User: The target is the bacterial UPF0235 protein COZ71_02650.

Target sequence: MKTLYLNIKLQPSASKNEIVGQEGQFIRVRVQSPPVDGKANKALINLLAKELGVKKAQVSIISGQTSRMKRVQVQVEDGA

Starting nanobody, numbered sequentially: EVQLVESGGGLVQPGGSLRLSCAASGFTSSIKTMGWFRQAPGQEREFVALIRTQINYIDYSDSAKGRFTISRDNAKNTVYLQMNSLKPEDTGVYFCAASKRIRLGRREENLDYWGQGTQVTVSS

Predicted complex (target, then binder):
Amino acid sequence: MKTLYLNIKLQPSASKNEIVGQEGQFIRVRVQSPPVDGKANKALINLLAKELGVKKAQVSIISGQTSRMKRVQVQVEDGA
Amino acid sequence: EVQLVESGGGLVQPGGSLRLSCAASGFTSSIKTMGWFRQAPGQEREFVALIRTQINYIDYSDSAKGRFTISRDNAKNTVYLQMNSLKPEDTGVYFCAASKRIRLGRREENLDYWGQGTQVTVSS
């Protein structure tokens, strides 16, 4: 088990859910969900879990819950 | 459809170096993971290195760490494996592999596309 940290710049209310790519120290991510009531954060977690091939429980926003600039922790199983 | 073509294999003495290349063609703009697996005669194919450029995450097997370097030229849709300090146990067929998904796992079932392989032989 090892831990990966991702610095995310989140764009809510986008036309689609996608991981765009690295830009400087941030990974640009777009989600369709609006930035209200935690919906964009939930969409980010769902998208990262799906795209990285991990369980949702392995993905946590550890800072920036109310900011577009977020730090995300991902637990990675060594045998996956 | 995506097609992968490896090159750069050959015969080299122990301690030597080789640089492998893998060129991708077809619908390559959606390729998110590229890398290398290898197979020695009579062995299962094993993970060597993967690069996931969208999240800037490179993963190496224990045997590759410190000796091999993976890199990708996105403009050419080409991935490279610089192999230094080669040992006889590095001998095998090296396969380029790719996926349209980032996938953090190392298992070959996570890769969607495979090349035909290039032979690397390390012998005196």
């Amino acid at each position: 088990m090892k831990t990966l940290y991702l610095n995310i710049k989140l764009q809510p209310s986008a036309s689609k859910n996608e991981i765009v790519g690295q830009e400087g120290q941030f990974i640009r991510v777009r989600v369709q969900s609006p930035p209200v009531d935690g919906k964009a954060n939930k969409a980010l977690i769902n998208l990262l879990a799906k795209e990285l091939g991990v369980k949702k429980a392995q993905v946590s926003i550890i800072s920036g819950q109310t900011s577009r600039m977020k730090r995300v922790q991902v637990q990675v199983e060594d045998g996956a | 459809e995506v097609q992968l073509v490896e090159s750069g294999g050959g015969l080299v003495q122990p301690g030597g170096s080789l640089r492998l290349s893998c060129a991708a063609s077809g619908f390559t703009s959606s390729i998110k993971t590229m890398g290398w697996f290898r197979q020695a005669p009579g062995q299962e194919r094993e993970f060597v290195a993967l690069i996931r450029t969208q999240i800037n995450y490179i993963d190496y097997s224990d045997s590759a760490k410190g000796r091999f370097t993976i890199s990708r030229d996105n403009a050419k849709n080409t991935v490279y494996l610089q192999m230094n300090s080669l040992k006889p146990e590095d001998t095998g067929v090296y396969f380029c592999a790719a996926s349209k998904r980032i996938r953090l796992g190392r298992r070959e079932e996570n890769l969607d596309y495979w090349g035909q392989g290039t032979q690397v032989t390390v012998s005196s």

All structures and binding outcomes here are computed, not measured.

If the nanobody acquires Gln54 to Leu and Asp112 to Ala, which way does predicted binding move?

Model: Upward, so this variant becomes the template for the next round. In CDR2, Leu54 gives up glutamine's hydrogen bond to target Ile19 but still packs against target Gly21 and pairs backbones with Gln22. A nonpolar side chain may suit this strand. Binder position 112 has no steady contact either way, but neither mutation can be credited alone.

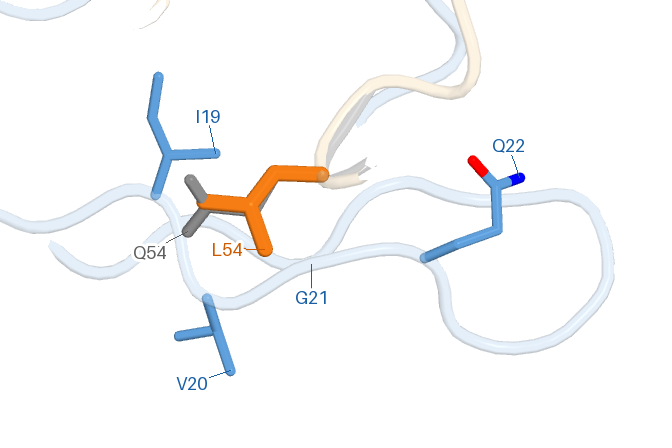
Gln54 to Leu beside target Ile19 to Gln22, with the old side chain gray, the new one orange and the target blue. Dashes in these pictures mark polar contacts in a single prediction; only those that persist from model to model count as bonds in the text.

User: Do Leu54 to Trp and Arg107 to Gln improve predicted binding, or are they a liability?

Model: They are a large liability. Trp54 leaves target Gly21 and Gln22 for Leu6, Ile27 and Leu52. In CDR3, Gln107 loses arginine's hold on the target's terminal Gly79 and Ala80. Binder Lys32 also loses its salt bridge to target Glu51, and the new hydrophobic packing apparently cannot compensate.

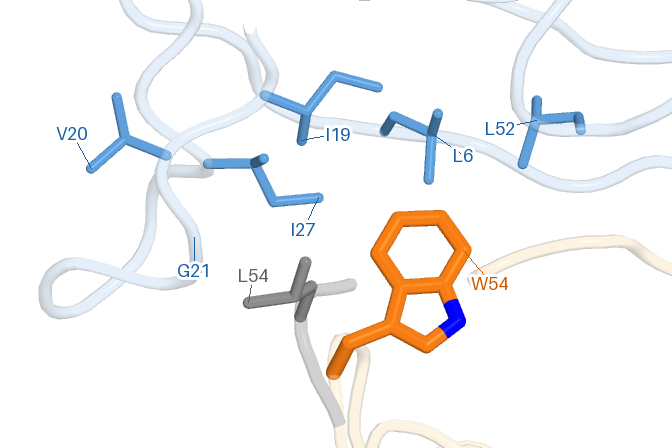
Leu54 to Trp with target Leu6, Gly21, Ile27 and Leu52.

User: Is a variant with Leu104 to Trp and Asn110 to Met expected to bind worse?

Model: Yes, worse. Trp104 reaches target Lys2 and the Glu77 backbone but stops packing against Leu52, while Met110 loses a faint touch on target Ala80. Two backbone hydrogen bonds disappear elsewhere, perhaps because the bulky ring displaces the loops.

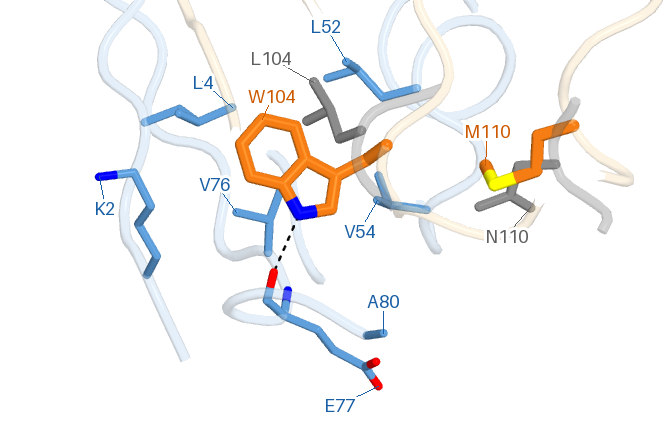
Leu104 to Trp and Asn110 to Met with target Lys2, Leu52, Glu77 and Ala80.

User: Quick question: does Asn56 to Gly make modelled binding better?

Model: Yes, it goes up, and Gly56 joins the template. Both residues only graze target Gln22, so contacts don't explain the gain. Glycine may let CDR2 turn more comfortably.

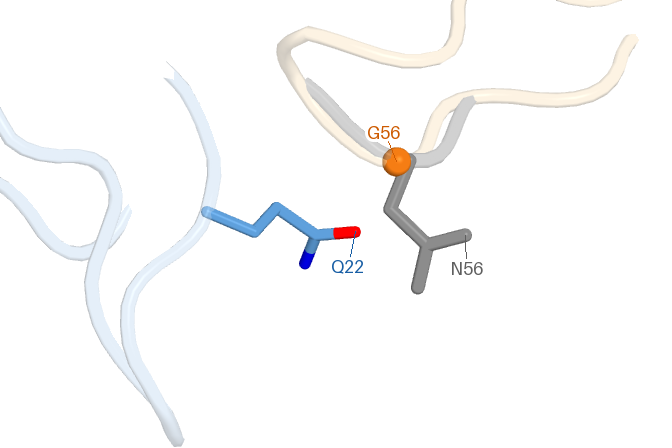
Asn56 to Gly beside target Gln22.

User: Could Thr53 to Ile with Asn110 to Ile boost predicted affinity?

Model: No, the predicted affinity falls sharply. Light touches on target Gln22 and Ala80 vanish. Binder Leu104 also leaves target Leu4, and binder Arg106 and Arg107 lose their backbone bonds to Ala80. Either mutation could be responsible.

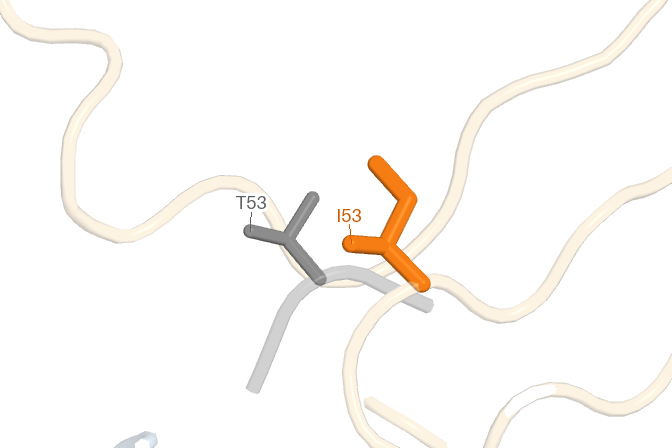
Thr53 to Ile, with no target residue close enough to draw.

User: If the template acquires Gly105 to Arg, where does computed binding go?

Model: Downward. Where glycine brushes target Ala80, arginine forms a salt bridge with Glu77. But binder Ile102, Arg103 and Leu104 lose contacts with target Ile19, Glu51 and Leu4, respectively, suggesting that the bridge comes at the expense of CDR3's fit.

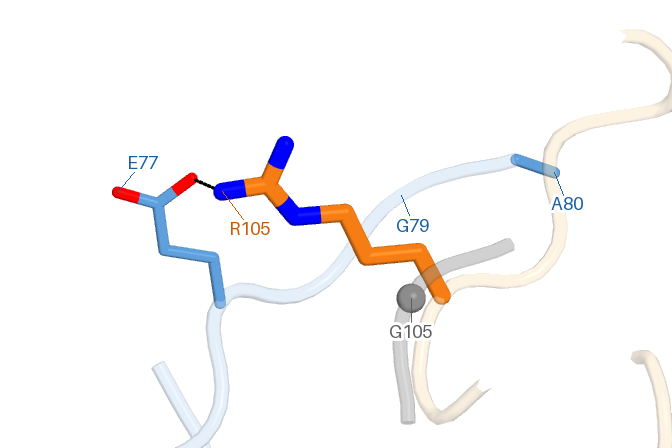
Gly105 to Arg with target Glu77, Gly79 and Ala80.

User: Is Thr53 to Met an improvement or a liability?

Model: A liability for predicted binding. Methionine skims target Gln22 just as threonine does, yet CDR3 loses packing on target Ile19 and backbone bonds to Glu51 and Ala80. The effect seems indirect.

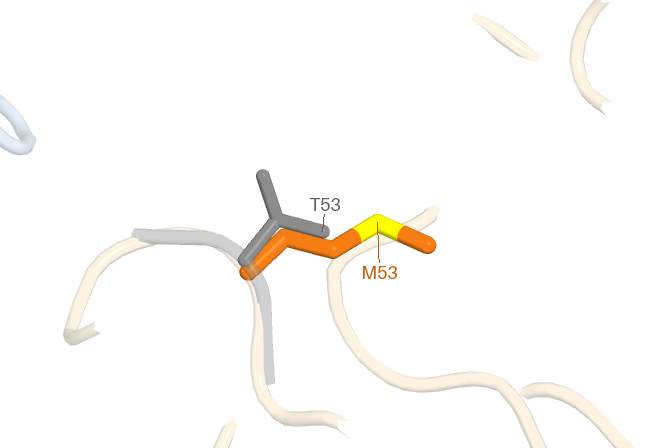
Thr53 to Met, with no target residue in drawing range.

User: Should we expect worse binding from Asp59 to Gly with Leu104 to Val?

Model: Yes, far worse in the prediction. Gly59 cannot form aspartate's salt bridge with target Lys2, and the shorter Val104 loses target Leu4, Leu52 and Val76. The nanobody settles into a different position, plausibly because a charged anchor and a hydrophobic one go together.

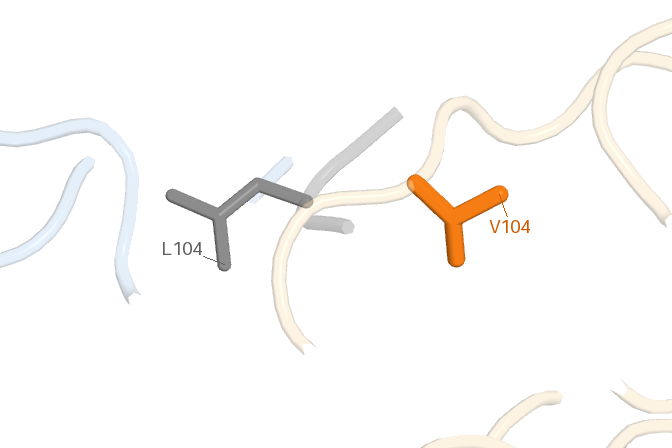
Leu104 to Val, with the old binder laid onto the new pose and no target residue near enough to draw.

User: Do Ile102 to Val and Asn110 to Leu make predicted binding better?

Model: No, much worse. Val102, one carbon smaller, keeps target Glu51 and Leu52 but misses Ile19, and Leu110 no longer grazes target Ala80. Backbone bonds to target Gln22 and Glu51 also go. The two mutations' effects can't be separated.

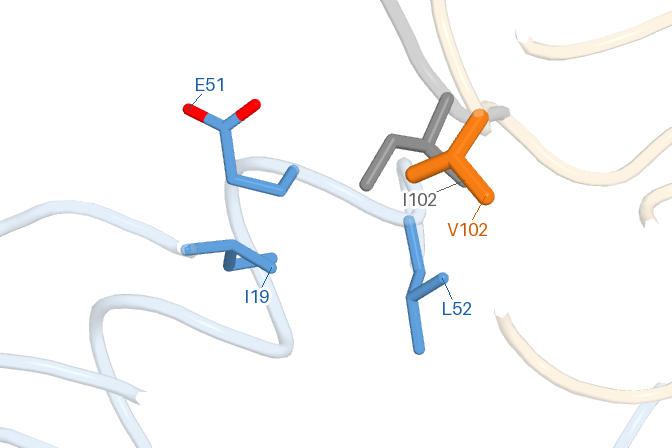
Ile102 to Val with target Ile19, Glu51 and Leu52.

User: Could Arg101 to Gly with Arg107 to Trp boost modelled affinity?

Model: No, it drops steeply. Gly101 removes a positive charge near target Lys50, which in principle eases repulsion. However, Trp107 holds only target Gly79, losing Ala80, and the binder also sheds contacts with target Ile19, Gly21 and Glu51.

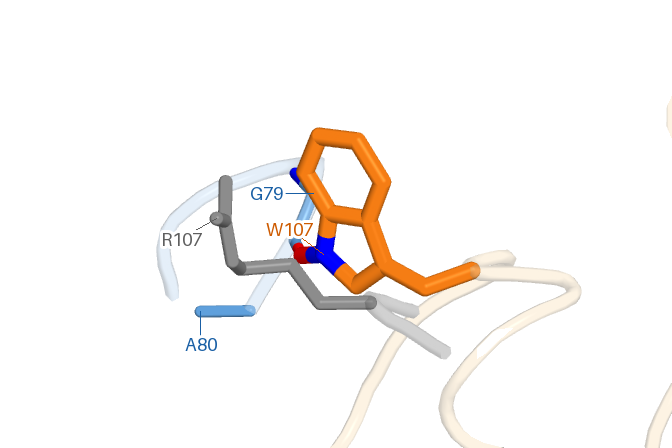
Arg107 to Trp beside target Gly79 and Ala80.

User: With Tyr57 to Glu and Arg107 to Gly, which way would predicted binding move?

Model: Far downward. Glu57 turns tyrosine's hydrogen bond with target Lys2 into a salt bridge and still rests on Leu4, which looks chemically reasonable. Gly107, though, lets go of target Gly79 and Ala80.

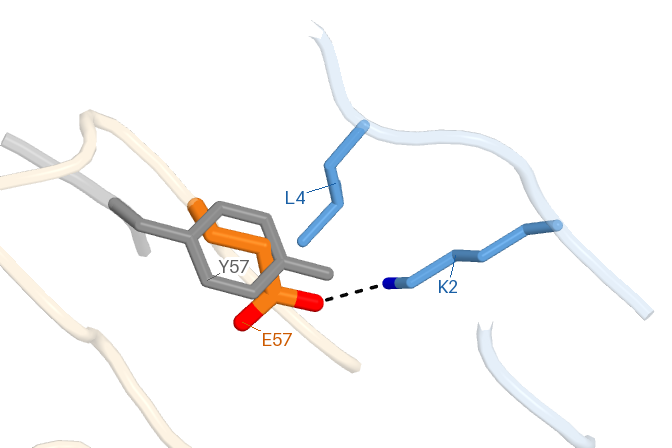
Tyr57 to Glu with target Lys2 and Leu4.

User: Does Arg107 to Gly alone help or hurt?

Model: It hurts predicted binding badly. Packing on target Gly79 and Ala80 and the backbone bond to Ala80 vanish, with no other contact changes. Arginine's long side chain may hold this stretch against the target's tail. This mutation could account for the previous round, leaving Glu57's effect unknown.

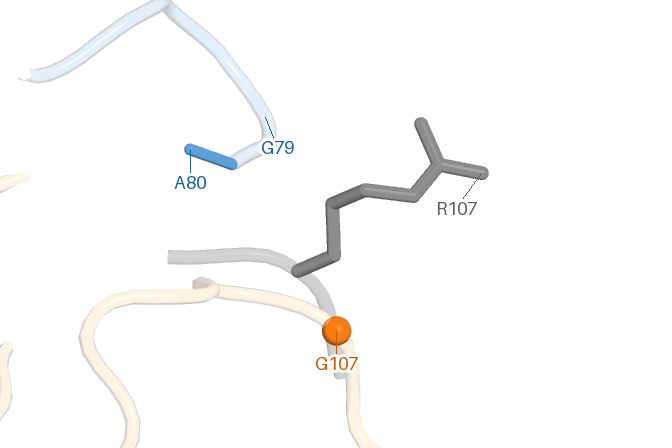
Arg107 to Gly beside target Gly79 and Ala80.

User: Is the variant with Thr53 to Ser and Ser99 to Gly predicted to bind worse?

Model: Yes, worse. Ser53 still brushes target Gln22, and binder position 99 has no stable contact either way, so the contacts offer no explanation.

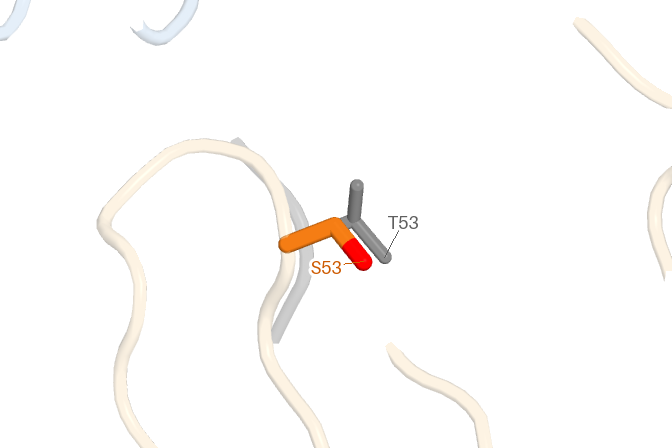
Thr53 to Ser, with no target residue near enough to show.

User: Does Gly105 to Pro make computed binding better?

Model: No, far worse. Glycine lightly touches target Ala80, but the proline variant can't be placed reliably, so its contacts are unknown. Since arginine also loses here, CDR3 may need glycine's small size or backbone freedom.

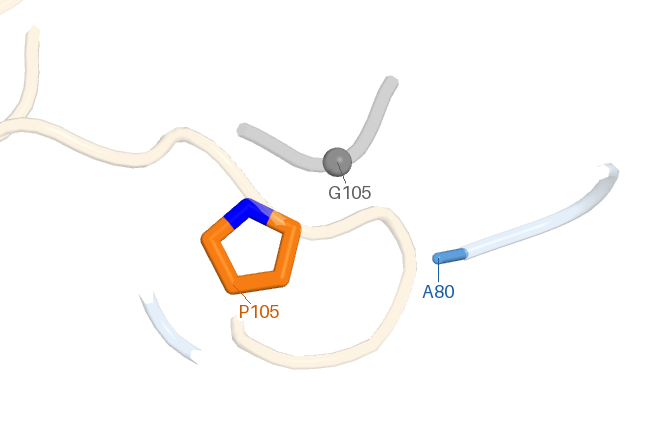
Gly105 to Pro near target Ala80, with the variant laid onto the template's pose.

User: Could Arg52 to Tyr with Arg101 to Thr boost predicted affinity?

Model: Yes, it rises, and both enter the template. Thr101 removes the like charge near target Lys50, a plausible but unisolated benefit; binder position 52 has no steady contact either way. Binder Ile55 gains target Leu6, and Gly56 hydrogen-bonds to target Gln22. Meanwhile, CDR3 gives up packing on target Ile19 and Leu4 and one backbone bond to Ala80, so those contacts appear dispensable here.

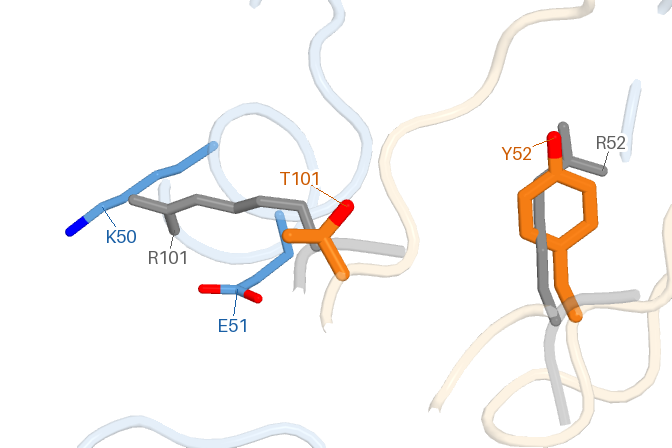
Arg101 to Thr and Arg52 to Tyr with target Lys50 and Glu51.

User: If this template acquires Ile102 to Val and Arg107 to Thr, where does expected binding go?

Model: Downward. Val102 keeps isoleucine's packing on target Glu51 and Leu52, but Thr107 loses arginine's now light touch on target Gly79 and Ala80. Binder Ile55 also leaves target Leu6. Either mutation may contribute.

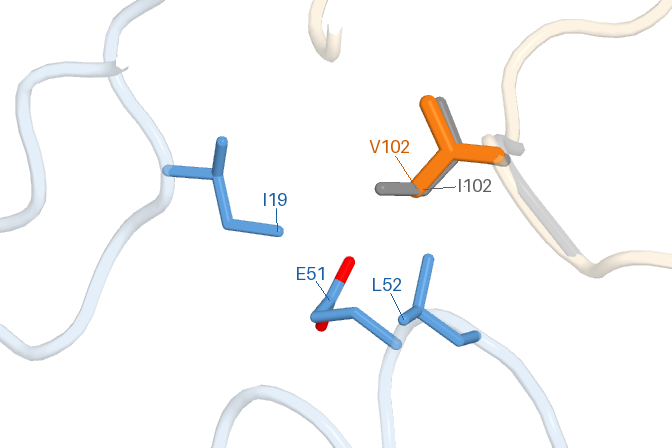
Ile102 to Val beside target Ile19, Glu51 and Leu52.

User: Which design is best overall, and what does this target want?

Model: The best carries Arg52 to Tyr, Gln54 to Leu, Asn56 to Gly, Arg101 to Thr and Asp112 to Ala. It is predicted to bind far better than the start, with a confidently modelled interface.

Final sequence: EVQLVESGGGLVQPGGSLRLSCAASGFTSSIKTMGWFRQAPGQEREFVALIYTLIGYIDYSDSAKGRFTISRDNAKNTVYLQMNSLKPEDTGVYFCAASKTIRLGRREENLAYWGQGTQVTVSS

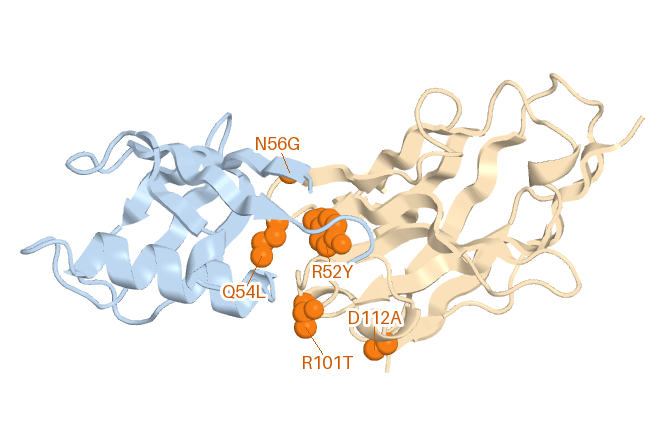
The final complex, with the target pale blue, the binder pale orange and mutated side chains as orange spheres.

The predictions favor hydrophobic packing framed by backbone hydrogen bonds. In CDR2, nonpolar Leu54 and Ile55 cover target Ile19, Gly21, Leu6 and Ile27, while Leu54 and flexible Gly56 bond to target Gln22. Binder Tyr57 lies on target Leu4 and joins acidic Asp59 in holding target Lys2.

In CDR3, they favor aliphatic Ile102 and Leu104 against target Leu52, backbone bonds from binder Arg103, Leu104 and Arg106 to target Glu51, Leu52 and Ala80, and possibly an uncharged residue near target Lys50.

They disfavor replacing binder Thr53, Gly105 or Arg107, however light their contacts look. Resizing binder Ile102 or Leu104, or making Asn110 hydrophobic, also fares poorly, though that evidence comes only from paired mutations. A new salt bridge or a larger ring is no sure gain when neighboring contacts give way.